A tyrosine on a surface loop, with an arginine beside it, marked the binding site on 2-dehydro-3-deoxyphosphooctonate aldolase from Flavobacteriaceae. The rest of the site comprised strands bearing aromatic and other nonpolar side chains, bordered by loops rich in basic residues.

Target sequence: MNPAENYIWEACEPYRGIMVQLQLLIHREIPSAELRFKYRLPFYYVDNRPFCYMNQSRDYVDLGFARAAHLTRHLDKMESKGRKHMRSLRYRSAEEIDAAILSDVLREAYSVRFRPLRKKG

Starting binder, a helical minibinder of 91 residues: MTLEEVEKKQKEILKIVVAIEDSDDKHTELVKKLYEIVEKIVPIVSKMLDEIKEKMKKENTEERKEEHFKIVGAMISSLVIKDSLMELLEQ

A model of the two together, with the target as the first chain:
Amino acid sequence: MNPAENYIWEACEPYRGIMVQLQLLIHREIPSAELRFKYRLPFYYVDNRPFCYMNQSRDYVDLGFARAAHLTRHLDKMESKGRKHMRSLRYRSAEEIDAAILSDVLREAYSVRFRPLRKKG
Amino acid sequence: MTLEEVEKKQKEILKIVVAIEDSDDKHTELVKKLYEIVEKIVPIVSKMLDEIKEKMKKENTEERKEEHFKIVGAMISSLVIKDSLMELLEQ
Repeated sequence: MNPAENYIWEACEPYRGIMVQLQLLIHREIPSAELRFKYRLPFYYVDNRPFCYMNQSRDYVDLGFARAAHLTRHLDKMESKGRKHMRSLRYRSAEEIDAAILSDVLREAYSVRFRPLRKKG
Repeated sequence: MTLEEVEKKQKEILKIVVAIEDSDDKHTELVKKLYEIVEKIVPIVSKMLDEIKEKMKKENTEERKEEHFKIVGAMISSLVIKDSLMELLEQ
């Protein structure tokens, strides 16, 4: 069994349900995304590069984006880790997952996945 | 090595990587050295993550939630920096 799937299956509800729904939506939007287990987290890779990850805390699930510097859509809905290149969508229940917002963020992240870390002037 | 030292070192490396990406010079030897440094940081941060998760299971204080958030950030910074360094080295 994939260790990332073990991470998800061992989580308590509502966090397992959140992560399973995120898996379905990510697969639908980016069929080529590959779920791996890196640094003890479920980590999606696209074109063999880190793309996004899931981190379950005690009261939420973070869906984080590895290269967030070029993201512009829905920034007001995202948590920041003190740098523009690291942002996440945070969910405390499956009902909080807005599929339209998630799809927009995933699509934009995919479109900018090869850009350098810096923003172009 | 403390989390603060890790964060400071990662910020320094990130500035250098951005400057190299802006440059016409590949700086191959510097890129290799930076990659080695990040490779040494990764297991340190991974251990920090294991330790804070155990503490949070026992007592999930606001201080521990904040520390966990920062440690995850450090892990992600390591991955992003490594990805950029590998790109600069050319396959």

Nothing here was measured: the structures and the effects on binding were computed, and are best read as plausible estimates.

At the start, the binder's third helix lay across target Tyr39, Phe43, Pro50 and Tyr53. Its second helix met target Tyr39 and Arg40, and its first reached target His85, Leu117 and Arg118. All substitutions were made in the binder, each design building on the baseline, the best design up to that point.

The first design changed leucine 79 to methionine in the third helix, where the leucine rested against target Tyr39 and Phe43. This was predicted to be tolerated, with no real change in binding, and was not kept. Methionine held those contacts and added target Pro50, suggesting that either flexible, nonpolar chain suited the patch.

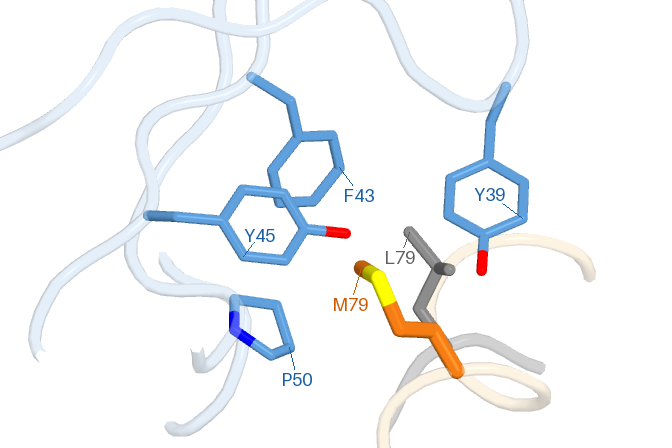
Leucine 79 to methionine, with the old side chain in gray, the new one in orange, and target Tyr39, Phe43, Tyr45 and Pro50 in blue. In every panel, a dashed line is a polar contact in that particular model; a bond that most other predictions lack is treated as absent in the text.

Leucine 14 to phenylalanine was paired with aspartate 83 to leucine. In the first helix, Leu14 had touched target His85 and Leu117; in the third, Asp83 had lain on target Pro50 and formed salt bridges with Arg49 and Arg67. The pair was predicted to improve binding greatly and became the baseline. The binder shifted, setting Phe14 against target Arg83 and Leu83 against target Pro50 and Ala66. Covering that nonpolar spot with leucine was plausibly better than burying a charge there, though neither substitution was tested alone.

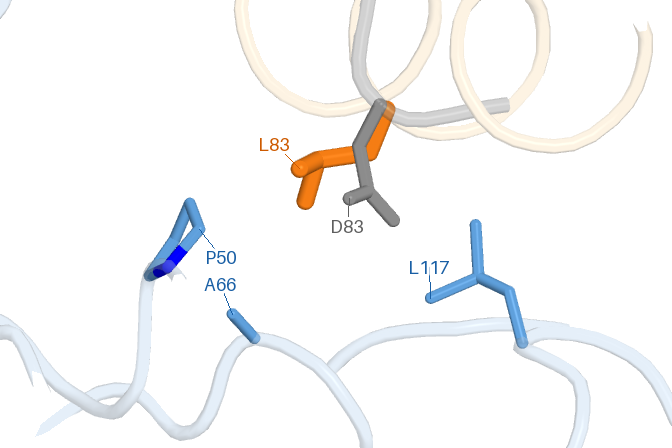
Aspartate 83 to leucine beside target Pro50, Ala66 and Leu117, with the old binder laid onto the new pose.

Next came glutamate 21 to tyrosine and serine 84 to isoleucine. The glutamate had held target Arg118 through a salt bridge and a backbone hydrogen bond, and the serine had hydrogen-bonded to target His85. Together they were predicted to be severely damaging. No reliable placement of the binder emerged, so the loss of those polar pairings was only a possible cause.

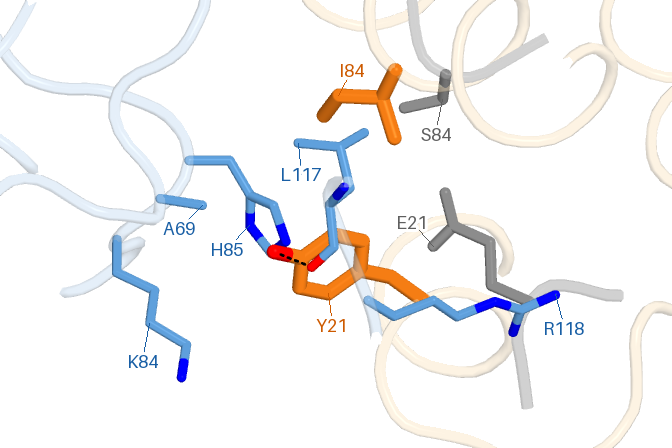
Glutamate 21 to tyrosine and serine 84 to isoleucine, near target His85, Leu117 and Arg118.

Another design combined histidine 68 to aspartate, valine 72 to histidine and leucine 79 to isoleucine. Along the third helix, His68 had touched target Ser57, Val72 had grazed target Asn55, and Leu79 had met target Tyr39, Phe43, Tyr53 and Met86. The set was predicted to impair binding sharply. Asp68 found no stable partner, His72 remained marginal, and Ile79 lost target Tyr53 and Met86. Isoleucine, branched close to the backbone, may have fitted this surface less well.

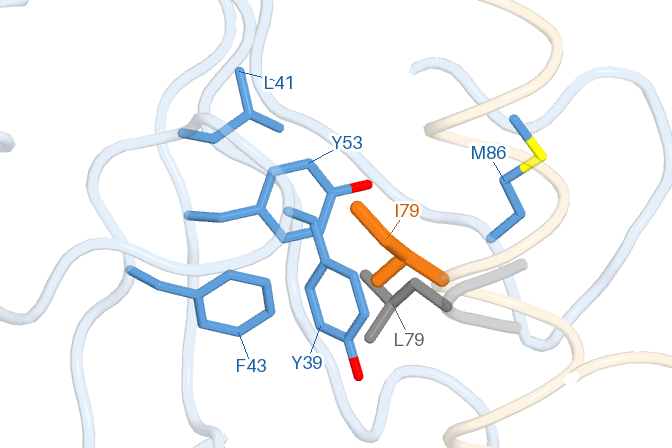
Leucine 79 to isoleucine among target Tyr39, Leu41, Phe43, Tyr53 and Met86.

Glutamate 21 to histidine, valine 42 to phenylalanine and glycine 73 to tryptophan were made together. Glu21 had paired with target Arg118, Val42 had brushed target Tyr39, and Gly73 had no lasting contact. The prediction was strongly damaging. Phe42 and Trp73 reached target Tyr39 and Met86, respectively, but His21 gave up the salt bridge. The added bulk may have displaced the third helix, since binder Leu79 and Leu83 lost target Tyr53 and Ala66.

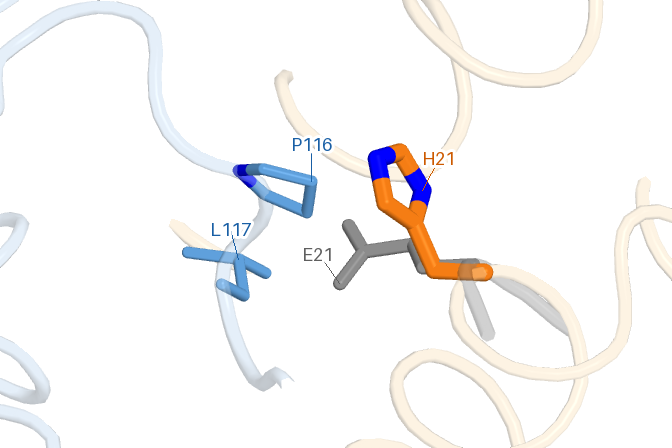
Glutamate 21 to histidine near target Pro116 and Leu117, with the old binder laid onto the new pose.

In the second helix, leucine 49 to arginine replaced a side chain that had leaned on target Arg40. This alone was predicted to impair binding severely. The binder's position became uncertain, but exchanging nonpolar packing for a positive charge right beside another was a likely cause.

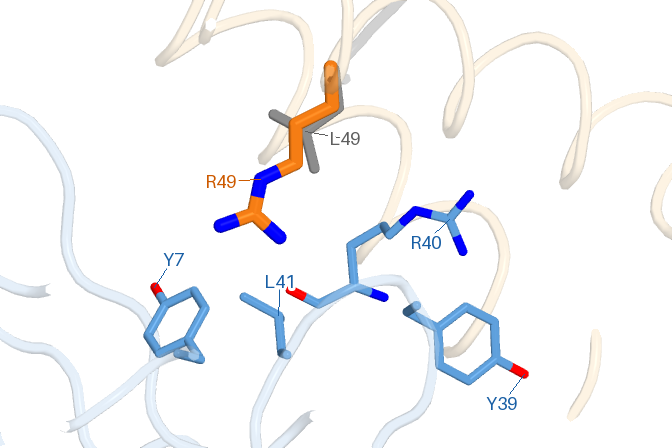
Leucine 49 to arginine near target Tyr39, Arg40 and Leu41, with the variant laid onto the earlier pose.

Phenylalanine 69 to tryptophan accompanied leucine 79 to phenylalanine and leucine 83 to alanine. Phe69 had rested on target Arg58, Leu79 on the target's aromatic patch, and Leu83 on target Pro50 and Ala66. The combination was predicted to be highly damaging, and it gave no trustworthy complex. The larger rings may have crowded the interface while alanine left a gap.

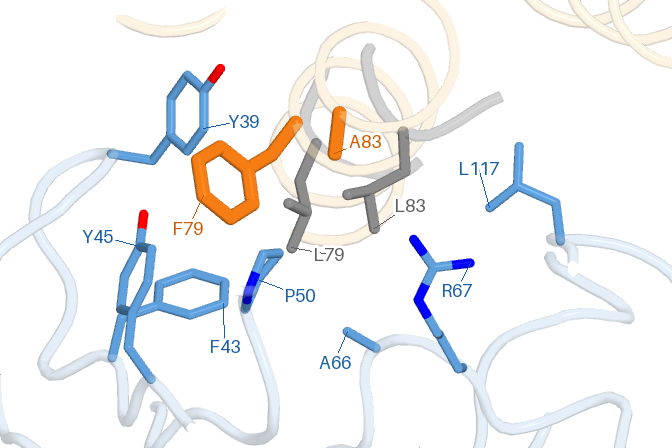
Leucine 79 to phenylalanine and leucine 83 to alanine, facing target Tyr39, Phe43, Pro50 and Ala66.

Valine 18 to tyrosine, methionine 75 to isoleucine and leucine 83 to methionine followed. Val18 had skimmed target Arg83, Met75 had lain against target Tyr39, and Leu83 had covered target Pro50 and Ala66. These substitutions were predicted to impair binding. Tyr18 gained a backbone hydrogen bond with target Arg118 and Ile75 stayed on target Tyr39, but Met83 moved to target Leu117. Leaving the proline patch perhaps outweighed the new contacts.

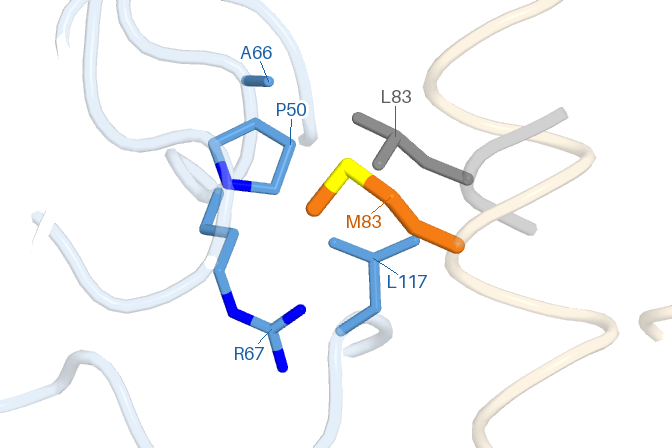
Leucine 83 to methionine beside target Pro50, Ala66, Arg67 and Leu117.

Histidine 68 to serine and leucine 83 to tyrosine altered the residues touching target Ser57 and the Pro50 patch, respectively. Binding was predicted to be greatly impaired. With no dependable structure to inspect, one reasonable guess was that tyrosine was too large for the leucine's space.

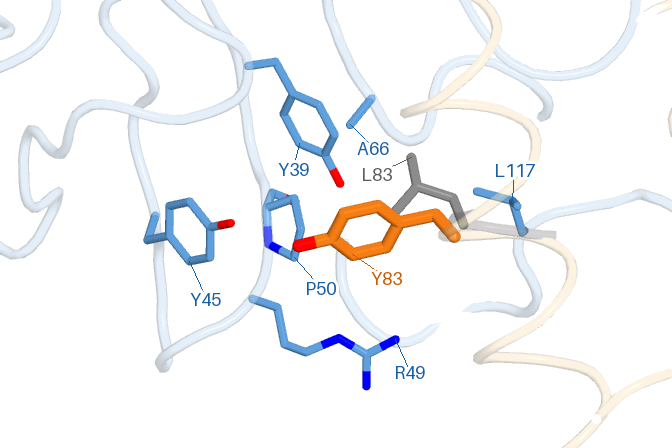
Leucine 83 to tyrosine near target Arg49, Pro50 and Ala66, with the variant laid onto the earlier pose.

Lysine 82 to histidine changed a third-helix residue that had lain against target Tyr39. It was predicted to be highly advantageous and was carried into the baseline. Histidine both packed against the tyrosine and hydrogen-bonded to it, and in the shifted complex binder Ser46 gained hydrogen bonds to target Arg40. A compact polar ring probably matched the tyrosine better than a flexible lysine, even though the shift brought binder Lys53 near the like charge of target Arg40.

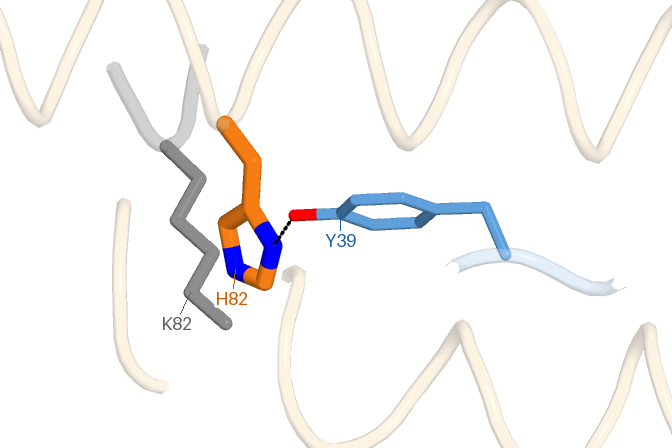
Lysine 82 to histidine beside target Tyr39.

Serine 46 to isoleucine then replaced the second-helix residue hydrogen-bonded to target Arg40. The substitution was predicted to be very damaging. Isoleucine still touched the arginine but made no hydrogen bonds, and binder Glu62 and Glu90 lost salt bridges to target Arg58 and Arg67. A bulky nonpolar group apparently suited this close approach less well than a small hydroxyl.

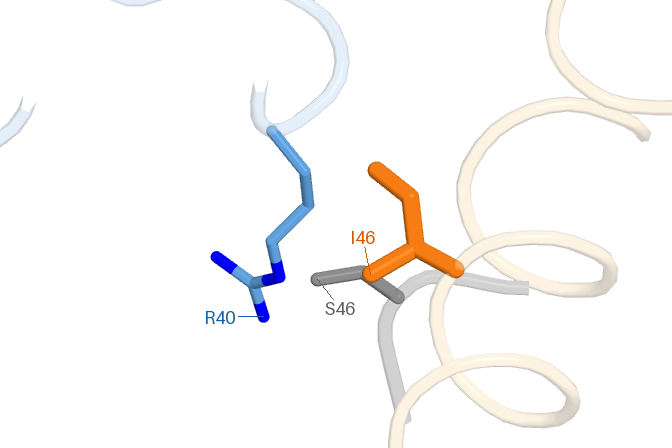
Serine 46 to isoleucine beside target Arg40.

Asparagine 60 to histidine, glutamate 66 to lysine and phenylalanine 69 to asparagine formed the next design. Asn60, in a loop, had no consistent partner; Glu66 had a salt bridge to target Arg58, and Phe69 touched target Ser57 and Arg58. A large impairment of binding was predicted. His60 stayed free and Asn69 hydrogen-bonded to target Ser57, while Lys66 hardly reached the arginine. The charge reversal was a natural suspect, although it was not isolated.

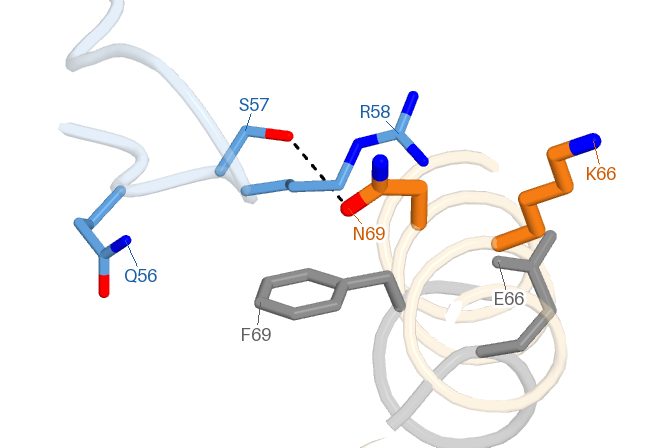
Phenylalanine 69 to asparagine and glutamate 66 to lysine, near target Gln56, Ser57 and Arg58.

Phenylalanine 14 to methionine was joined by lysine 53 to asparagine and glutamate 66 to phenylalanine. Phe14 had rested on target Arg83, Lys53 had sat near target Arg40, and Glu66 had paired with target Arg58. This design was predicted to impair binding heavily. Met14 and Asn53 made only glancing contacts, and Phe66 made none that lasted. Relieving the charge repulsion seemingly could not repay the lost packing and salt bridge.

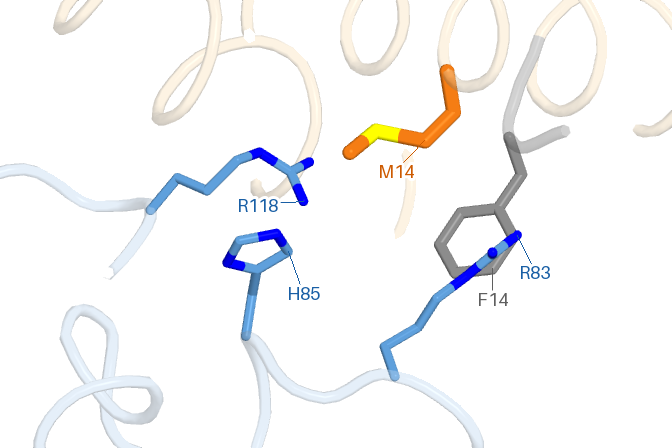
Phenylalanine 14 to methionine near target Arg83, His85 and Arg118.

On its own, phenylalanine 14 to tryptophan enlarged the ring that had met target Arg83. The effect was predicted to be strongly damaging. Tryptophan settled against target His85, Leu117 and Arg118, the binder moved, and its Gln91 lost a hydrogen bond to the backbone of target Leu117. The new packing did not explain the penalty, though accommodating the larger ring may have worsened the fit elsewhere.

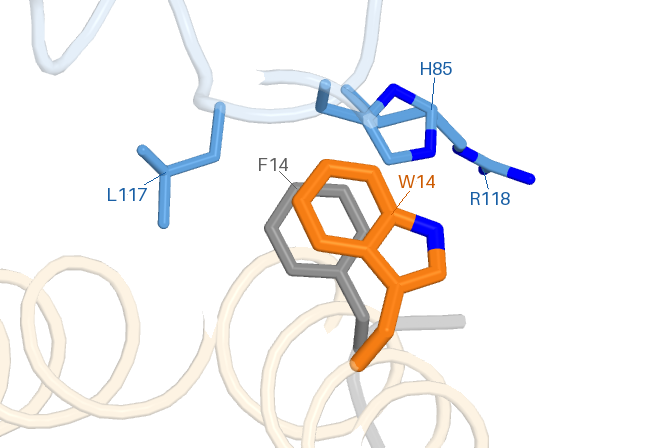
Phenylalanine 14 to tryptophan near target His85, Leu117 and Arg118, with the old binder laid onto the new pose.

Valine 72 to leucine came with leucine 83 to tryptophan. Val72 had only grazed target Asn55, whereas Leu83 had nestled among target Phe43, Pro50 and Ala66. The pair was predicted to impair binding severely, and the binder could not be placed with confidence. As with tyrosine, a large ring at binder position 83 may have overfilled the space.

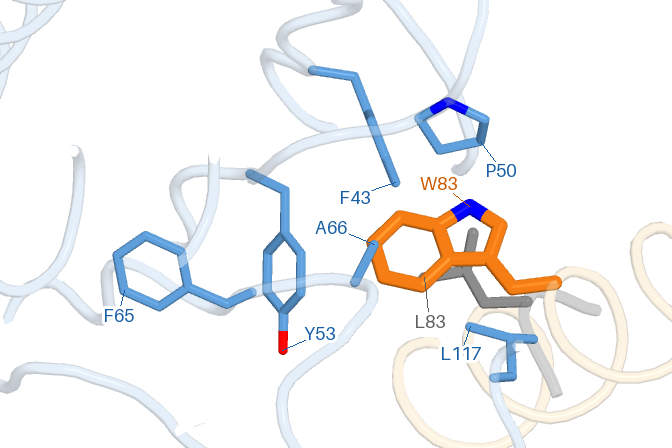
Leucine 83 to tryptophan among target Phe43, Pro50, Tyr53 and Ala66.

Aspartate 50 to glutamine, phenylalanine 69 to histidine and valine 80 to tyrosine were tried together. Asp50 had a salt bridge to target Arg40, Phe69 touched target Ser57 and Arg58, and Val80 touched target Met86. The set was predicted to be tolerated without gain, so the baseline stood. His69 hydrogen-bonded to target Ser57 and Arg58, Tyr80 met target His85, and binder Glu21 paired with target Arg118. These gains may have offset the loss at target Arg40 of both the salt bridge and the hydrogen bonds from binder Ser46.

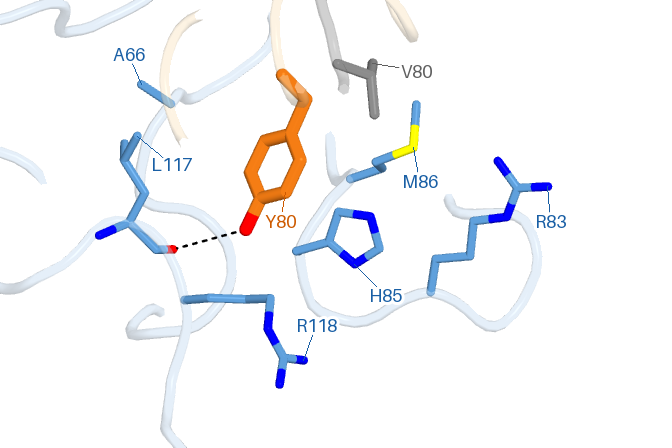
Valine 80 to tyrosine near target His85, Met86, Leu117 and Arg118.

Phenylalanine 69 to histidine was also made singly, at the ring lying on target Ser57 and Arg58. It was predicted to be neutral for binding and was not retained. Histidine hydrogen-bonded to both residues and still lay against the arginine, so polar contacts presumably made up for a smaller nonpolar surface.

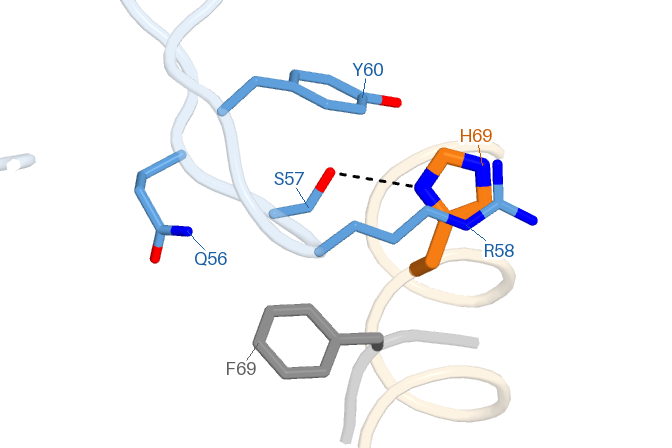
Phenylalanine 69 to histidine near target Gln56, Ser57, Arg58 and Tyr60.

Valine 42 to isoleucine, leucine 79 to methionine and glutamate 87 to aspartate were then combined. Val42 had touched target Tyr39, and Leu79 target Tyr39, Phe43 and Tyr53; Glu87 had lain on target Leu117 and formed a salt bridge with Arg67. The design was predicted to improve binding and became the baseline. Ile42 and Met79 kept the same partners, while Asp87 traded the salt bridge for contact with target Pro116 and a hydrogen bond to the backbone of Leu117. The shorter acid may have suited that loop, but no substitution could be credited individually.

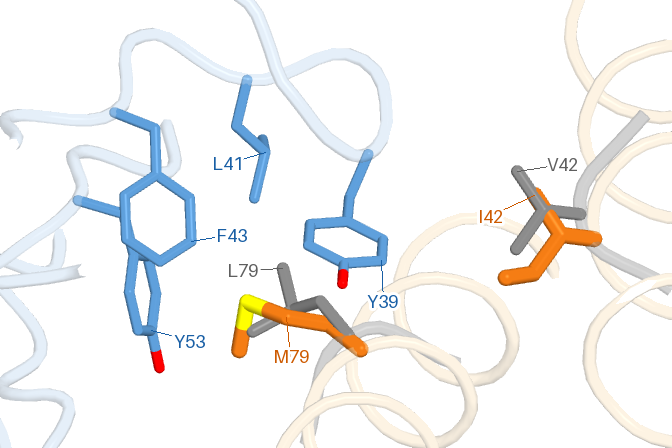
Leucine 79 to methionine and valine 42 to isoleucine, beside target Tyr39, Leu41, Phe43 and Tyr53.

That design was the best overall and was predicted to bind far better than the start, with a confidently modelled interface. It carried the new binder residues Phe14, Ile42, Met79, His82, Leu83 and Asp87.

Final sequence: MTLEEVEKKQKEIFKIVVAIEDSDDKHTELVKKLYEIVEKIIPIVSKMLDEIKEKMKKENTEERKEEHFKIVGAMISSMVIHLSLMDLLEQ

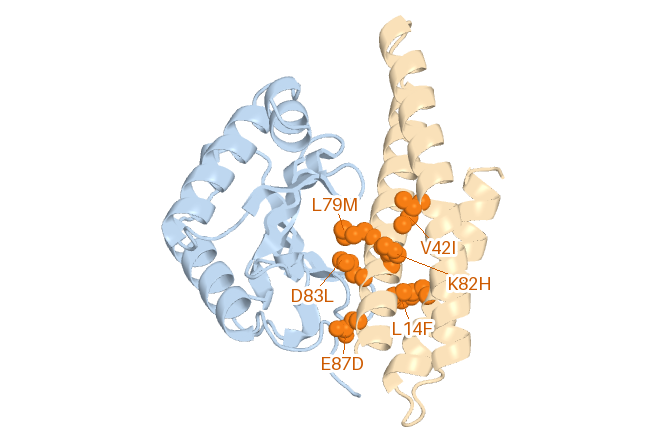
The whole final complex, with the target in pale blue, the binder in pale orange and the side chains that differ from the start as orange spheres.

The predictions favored a binder that surrounded target Tyr39 with nonpolar side chains at positions 42, 75 and 79 and a hydrogen-bonding histidine at 82, the clearest single gain. Over target Phe43, Pro50 and Tyr53, they favored leucine or methionine at binder position 79 and leucine at 83. Phenylalanine was preferred at binder position 14, by the target's His85 loop. Facing target Arg40, the favored binder residues were a small polar Ser46 and an uncharged Leu49. Around the rim, the best design set Glu21 and Glu66 against target Arg118 and Arg58, and Asp87 against the backbone of target Leu117, while binder position 69 accepted phenylalanine or histidine.

The predictions argued most directly against tryptophan at binder position 14, isoleucine at 46 and arginine at 49. On the weaker evidence of combined substitutions, they also disfavored removing the acids at 21 and 66, placing isoleucine or phenylalanine at 79, and using aspartate, alanine, methionine or a large aromatic residue at 83.